User: What surface does this 87-residue minibinder cover on its target, the Actinomycetes 8-oxo-dGTP pyrophosphatase MutT of the NUDIX family?

Target: MSDDFTATLPRKRMAAGVLLSDGRDRVLLVEPTYKPYWEIPGGTVEAGESPHAAAVREIEEELGLPVRPGRLLVTDWVPPRPDRTEGLMLVFDGGILTPEQAARIRLPADELRSWAWCDEPEAGERLPELLARRLAAAVRARDRGTAAYLENGFDLEEQPC

Starting binder: SELARRGREYYDSQAGRIKYAIKQARRGEPGAEARLREVLDEYADGLRPYLTPDERAQSAAAERQGNQAVIDFFYDSVWPRLFAELQ

Co-folded model of the target and the binder:
Amino acid sequence: MSDDFTATLPRKRMAAGVLLSDGRDRVLLVEPTYKPYWEIPGGTVEAGESPHAAAVREIEEELGLPVRPGRLLVTDWVPPRPDRTEGLMLVFDGGILTPEQAARIRLPADELRSWAWCDEPEAGERLPELLARRLAAAVRARDRGTAAYLENGFDLEEQPC
Amino acid sequence: SELARRGREYYDSQAGRIKYAIKQARRGEPGAEARLREVLDEYADGLRPYLTPDERAQSAAAERQGNQAVIDFFYDSVWPRLFAELQ
Repeated sequence: MSDDFTATLPRKRMAAGVLLSDGRDRVLLVEPTYKPYWEIPGGTVEAGESPHAAAVREIEEELGLPVRPGRLLVTDWVPPRPDRTEGLMLVFDGGILTPEQAARIRLPADELRSWAWCDEPEAGERLPELLARRLAAAVRARDRGTAAYLENGFDLEEQPC
Repeated sequence: SELARRGREYYDSQAGRIKYAIKQARRGEPGAEARLREVLDEYADGLRPYLTPDERAQSAAAERQGNQAVIDFFYDSVWPRLFAELQ
């Protein structure tokens, strides 16, 4: 008889995103069909799937590319809201796409309408504030060779009072 | 306006459900097409108070055409109006 006591422990949702760059200080963002705000490519980590495996799968699903992300840049704990439970949102370093790789991007039309290379101002215009903070932290972590732990998109020393 | 704000809040509350249902259907999971249809029908019903009369008629027409038509209608026609005042 299997005694899986861990199935009774509290759970958090997880998502895995991927920071992709063109090497010219722009990042890849996607335009969904189902909401007006843009997103960092990625999605839900499924049962029995590691966050890194989810990152690989989501990039294949969303962009049609066989990218294998490297290290973790961000872990962001998102607090519960009335309409959704708490979660851990991770961002992995996807490195630089060559122009040849970018030319092979294929989007699933039912989920994504377009994609773009976005600089910092363009990303700020497209992303909700939480995602913009998470993206900025991911870029800094990549540039500094480190990783960041965030809560609601804030570094612990940056938390508002 | 207050009505537009409530429409945006309702839409925001549903975006994750729609995203996940689309992914399940694309993956070919059993019953996923019916679940996507159900999610989109519930979304359209709940959004109805925030639509103009013309948008309500267009929503009904899109529902008859299928899931992609519903997705396209909200993206192309409804969301630009609901989010315009945030400029």

Reply: Binder helices 1 and 4 cover the target's T33 to Y37 loop, an acidic patch including E58, E61 and E62, and the stretch from P108 to R113. None of these binders has been made or assayed; structures and binding effects alike are predictions.

User: If Y11V were made, would binding suffer?

Reply: No, predicted binding improves, and this becomes the working design. In helix 1, Y11 rests against target Y34, K35 and P36 and hydrogen-bonds to the K35 backbone. Valine only grazes them, while binder K23 gains contact with target E58. The smaller side chain may let the helix settle better, though the contacts don't clearly explain the gain.

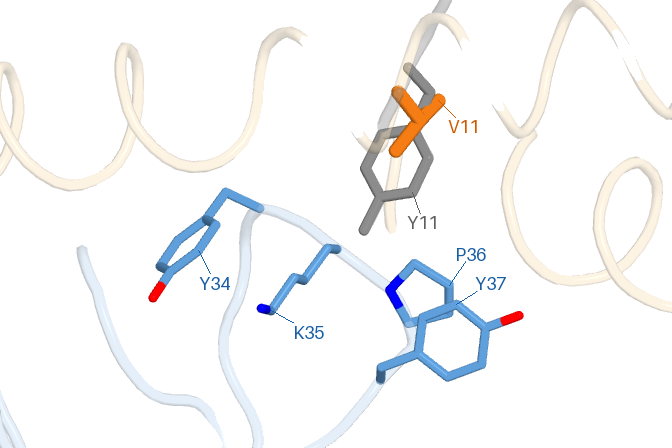
Y11V beside target Y34, K35, P36 and Y37, with the old side chain gray, the new one orange and target residues blue. Throughout, dashed lines are the polar contacts of just the one model drawn; the text counts only contacts that most of the models share.

User: True or false: adding E63Q and F83Y makes it a weaker binder.

Reply: False, it is predicted to bind more strongly, and both edits carry forward. In helix 4, F83 touches target P36, whereas tyrosine also reaches Y37, and binder W79 gains contact with target T33. Binder position 63 has no stable target contact either way. Fuller coverage of the loop may help, but neither edit is tried alone.

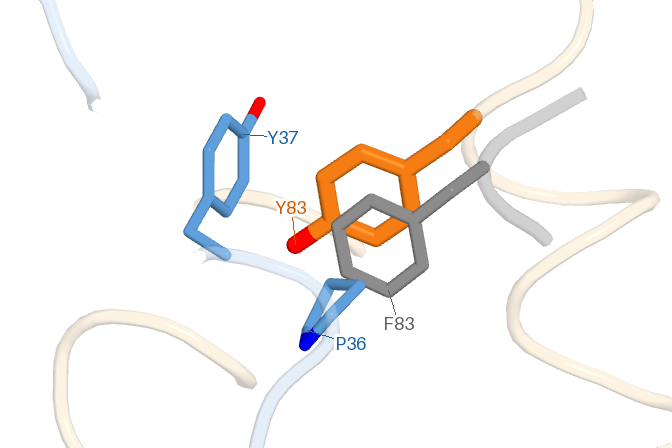
F83Y beside target P36 and Y37.

User: Do L51M and Q68R confer improved recognition?

Reply: Yes, modelled recognition improves, and both join the working design. Going in, Q68 in helix 4 has no lasting contact. Arginine hydrogen-bonds to the backbone of target A109, despite lying near the similarly charged target R113. Binder loop position 51 stays off the interface. The new bond is a plausible cause, though the edits share the result.

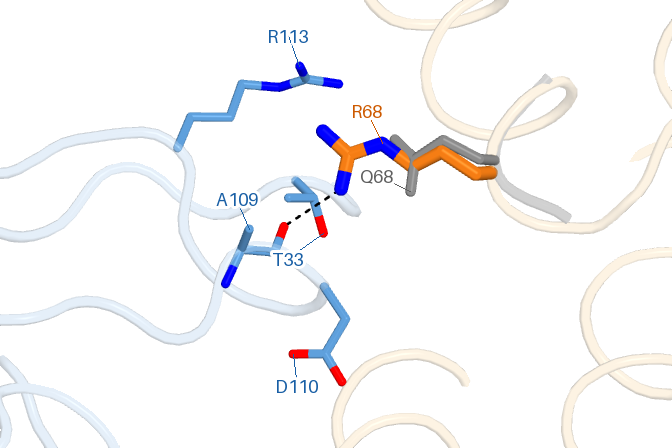
Q68R near target T33, A109, D110 and R113.

User: Tell me whether E29K and L47M affect binding.

Reply: They seem to: predicted binding improves, and both are kept. Neither binder position, 29 in a loop or 47 in helix 2, steadily touches the target before or after, so contacts leave this gain unexplained.

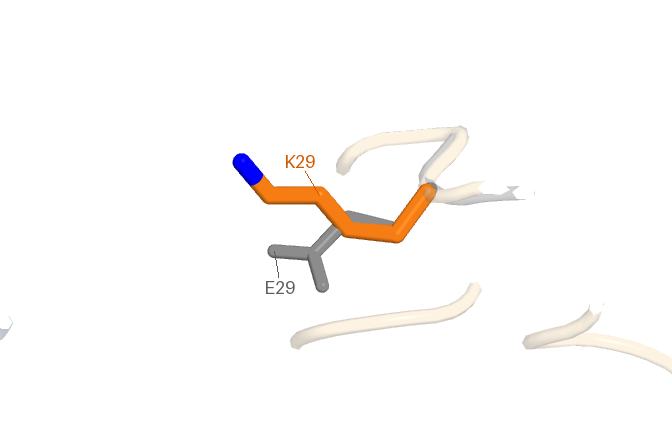
E29K, with no target residue close enough to draw.

User: Predict the outcome of R26V and R27F on complex formation.

Reply: It is predicted to be strongly disfavoured, so the working design stands. In helix 1, R26 forms salt bridges with target E61, D110 and E111, and R27 with target E46, E58 and E61. Valine merely brushes target P108 and D110, and phenylalanine lies against E61. Nonpolar side chains probably leave this acidic patch short of charge partners.

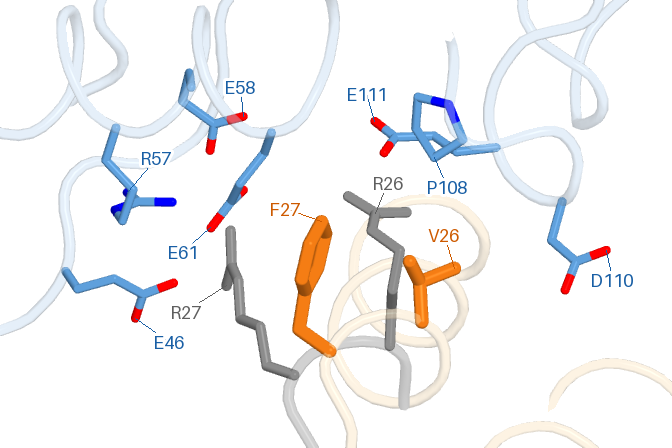
R26V and R27F among target E46, E58, E61, P108, D110 and E111.

User: Which direction does binding move with K23H and R26V?

Reply: Sharply downward in the prediction, and neither is kept. K23 in helix 1 pairs with the charges of target E58, E62 and E111. Histidine, shorter and mostly neutral, instead hydrogen-bonds to target E61 and E111, while valine again forfeits the R26 salt bridges. Those hydrogen bonds apparently cannot make up for the combined loss of charge.

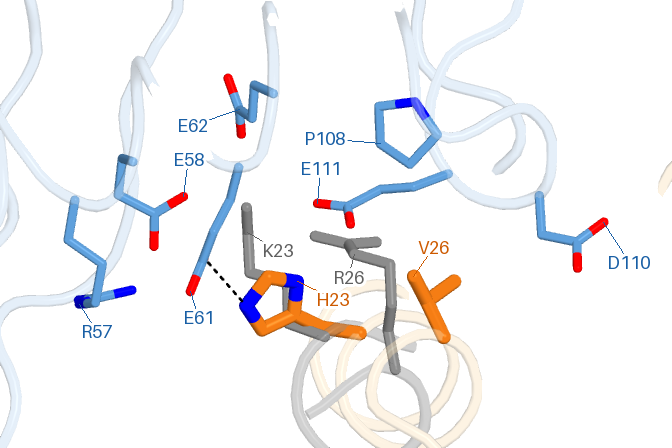
K23H and R26V among target E58, E61, E62, D110 and E111.

User: If D12F and R68D were made, would binding suffer?

Reply: Yes, it is expected to suffer, so both are dropped. D12 in helix 1 forms salt bridges with target R81 and R84. Phenylalanine keeps a backbone hydrogen bond to R84 but trades the bridges for contact with target Y37, R81 and P128. Aspartate at binder position 68 loses the bond to target A109. Either loss could matter.

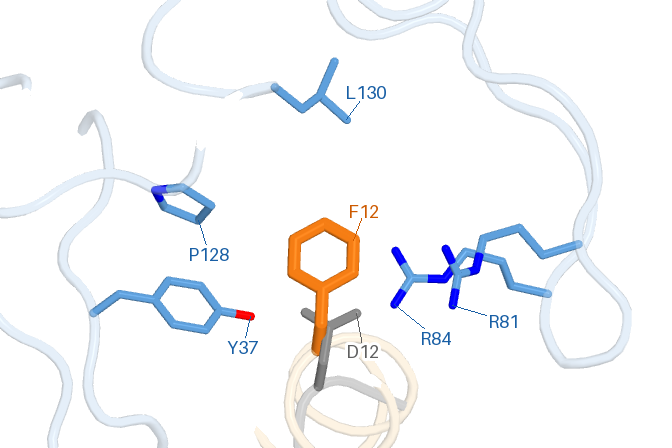
D12F near target Y37, R81, R84 and P128.

User: True or false: S13A with W79A weakens binding.

Reply: True, computed binding weakens, and the working design stays. Position 13 in helix 1 touches target D83 as either residue. W79 in helix 4 spans target T33 through P36, whereas alanine only skims P36. Losing that broad ring is the likelier cause, although binder R68 also lets go of target A109.

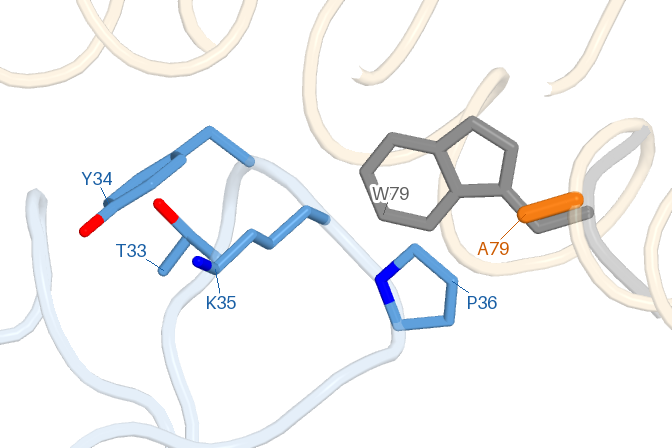
W79A beside target T33, Y34, K35 and P36.

User: Do W79V and Y83T improve recognition?

Reply: No, predicted recognition worsens greatly, and neither carries forward. Of the tryptophan's partners, valine retains only target P36, and threonine loses the tyrosine's contact with that proline. Binder D12 also loses its salt bridges. Aromatic rings fit well against proline, and these short, branched replacements probably cannot cover the loop.

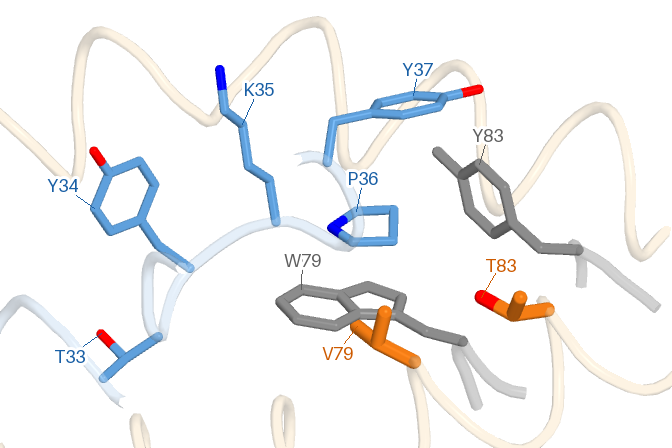
W79V and Y83T along target T33 to Y37.

User: Tell me whether I22L with W79A affects binding.

Reply: It seems to: modelled binding weakens, so the pair is set aside. I22 in helix 1 nestles among target Y34, D110 and E111, but leucine touches only Y34. Alanine again gives up most of W79's loop contact. Since W79A also appears in an earlier weaker design, leucine's own cost is uncertain.

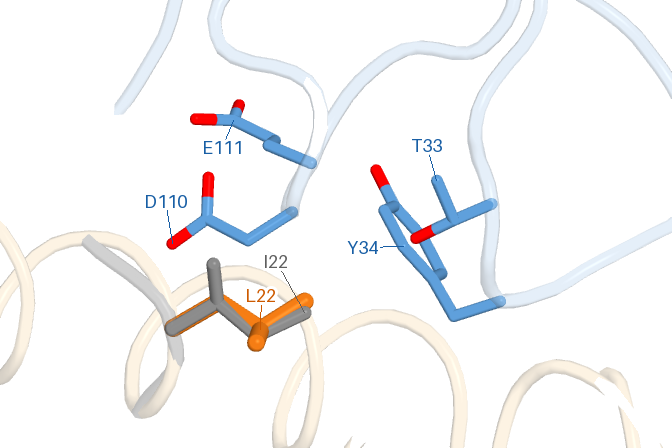
I22L near target T33, Y34, D110 and E111.

User: Predict how I22L and K23E affect complex formation.

Reply: It is predicted to be disfavoured, and the working design is unchanged. Leucine keeps target Y34 and E111 but loses D110. Glutamate puts a negative charge beside target E58, E62 and E111, the lysine's former partners, so repulsion is a likely contributor.

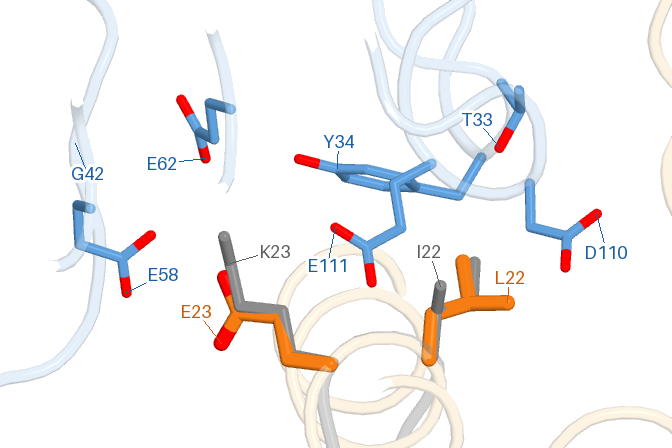
K23E and I22L among target Y34, E58, E62, D110 and E111.

User: Which way does binding move with S13A and E38R?

Reply: Nowhere much; predicted binding stays about flat, and neither is adopted. Alanine touches target D83 as serine does, and binder position 38 in helix 2 makes no lasting contact either way. This suggests that W79A drives the earlier decline with S13A.

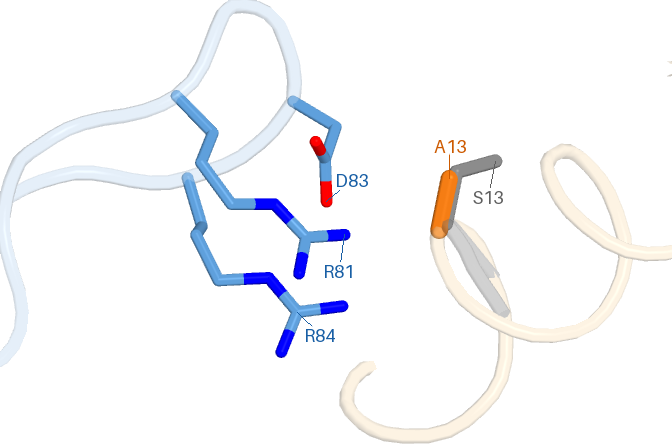
S13A beside target R81, D83 and R84.

User: If A15F were made, would binding suffer?

Reply: Yes, it is predicted to suffer, so alanine stays. A15 in helix 1 sits against target Y34 and K35. Phenylalanine keeps only K35, and binder D12 loses its salt bridge to target R84. The ring may be too bulky for this close approach.

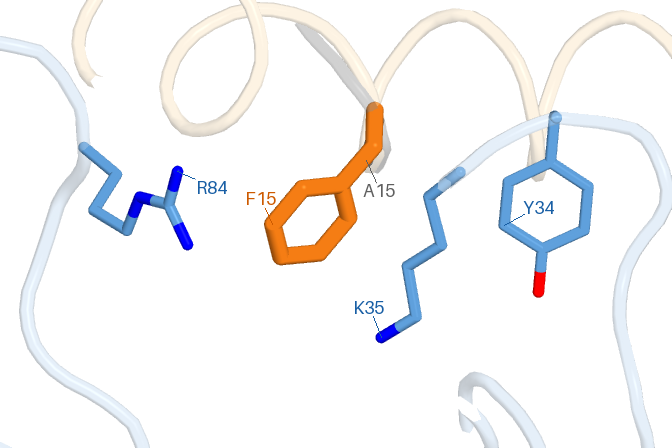
A15F near target Y34, K35 and R84.

User: True or false: G16D makes it a weaker binder.

Reply: False; computed binding barely shifts, and the working design keeps glycine. G16 in helix 1 has no stable contact, while aspartate forms a salt bridge with target R84. That arginine already pairs with binder D12, which may be why another partner adds little.

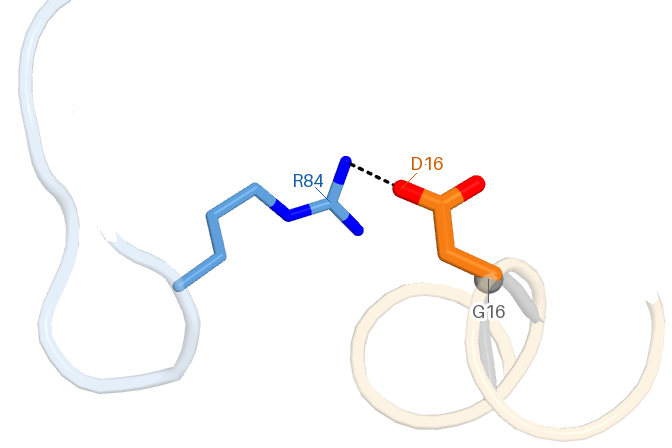
G16D beside target R84.

User: Do R27I and Y75F confer improved recognition?

Reply: No, recognition is expected to worsen, and both are dropped. Isoleucine loses R27's salt bridges to target E46, E58 and E61. In helix 4, phenylalanine preserves Y75's contact with target R113 but lacks the hydroxyl that bonds to target E31. Binder K19 and K23 gain salt bridges, apparently without compensating.

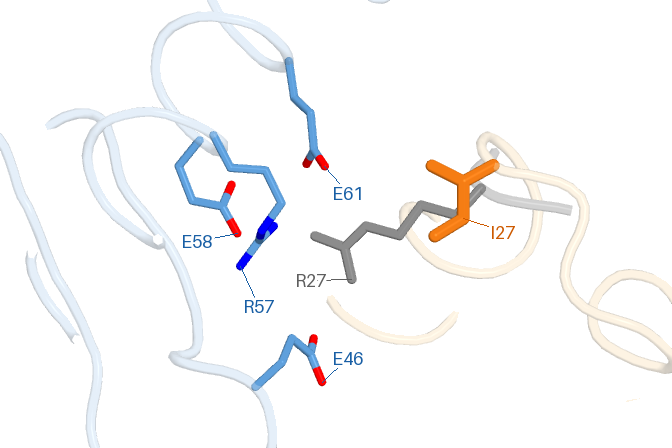
R27I near target E46, R57, E58 and E61.

User: Tell me whether Y75R and W79V affect binding.

Reply: They seem to: predicted binding weakens severely, so neither is retained. Arginine loses the tyrosine's bond to target E31 and, although it touches target T33, brings positive charge against R113. Valine shrinks W79's loop contact to target P36. Repulsion and poorer coverage may compound each other.

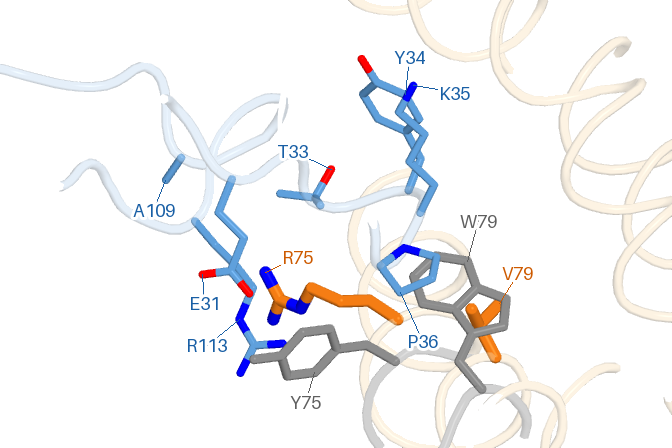
Y75R and W79V near target E31, T33 to P36, and R113.

User: Predict the outcome of I22H and Y75R on complex formation.

Reply: It is predicted to be heavily disfavoured, leaving the working design in place. Histidine touches target D110 but loses isoleucine's contacts with Y34 and E111. Arginine again gives up target E31 and sits by R113. A polar ring may fit binder position 22 poorly, though the two effects cannot be separated.

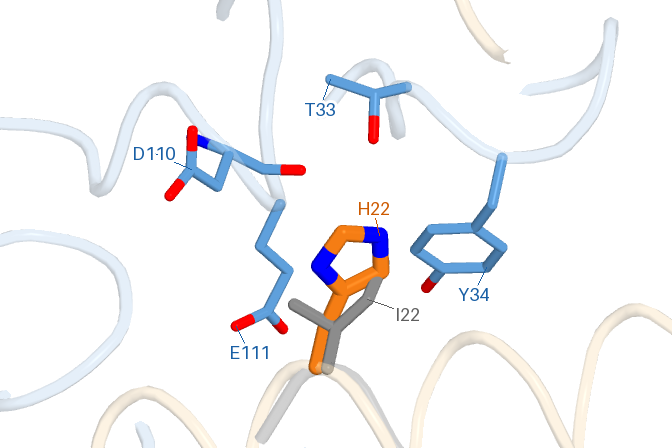
I22H near target T33, Y34, D110 and E111.

User: Which direction does binding move with Y20N and R68Y?

Reply: Downward, by prediction, and neither is kept. Y20 in helix 1 lies against target T44 and E46 and hydrogen-bonds to E46, all of which the shorter asparagine loses. Tyrosine at binder position 68 exchanges the bond to target A109 for contact with D110, seemingly too little to offset the losses.

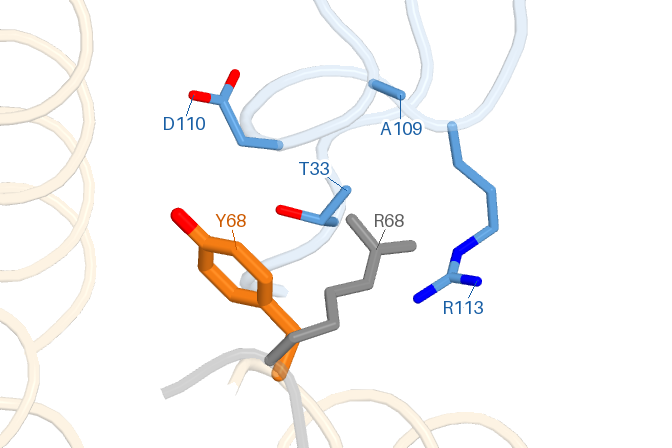
R68Y near target T33, A109, D110 and R113.

User: Which design is best overall?

Reply: The one carrying Y11V, E29K, L47M, L51M, E63Q, Q68R and F83Y. It is predicted to bind far better than the start, with a confidently modelled interface.

Final binder: SELARRGREYVDSQAGRIKYAIKQARRGKPGAEARLREVLDEYADGMRPYMTPDERAQSAAAQRQGNRAVIDFFYDSVWPRLYAELQ

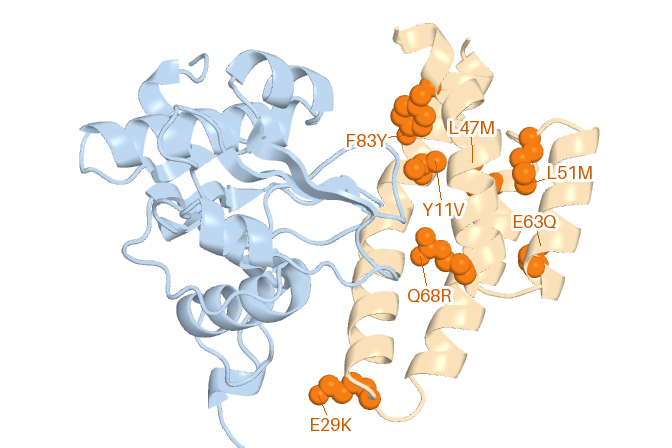
The whole final complex, with the target pale blue, the binder pale orange and side chains that differ from the start as orange spheres.

User: What does this target want from a binder?

Reply: The predictions favour long, positive side chains at binder positions 23, 26 and 27, facing the target's acidic patch, and aromatic ones, W79 and Y83, over the target loop around P36. They also favour compact residues at binder positions 11 and 15, beside that loop.

Support appears to come from binder I22 against target Y34, binder D12 pairing with target R81 and R84, and hydrogen bonds from binder Y20, R68 and Y75 to target E46, A109 and E31, respectively. Most of these roles are inferred from paired edits.

The predictions argue against neutral or acidic replacements facing the acidic patch, small residues at binder position 79, a bulky ring at 15, and positive charge at 75.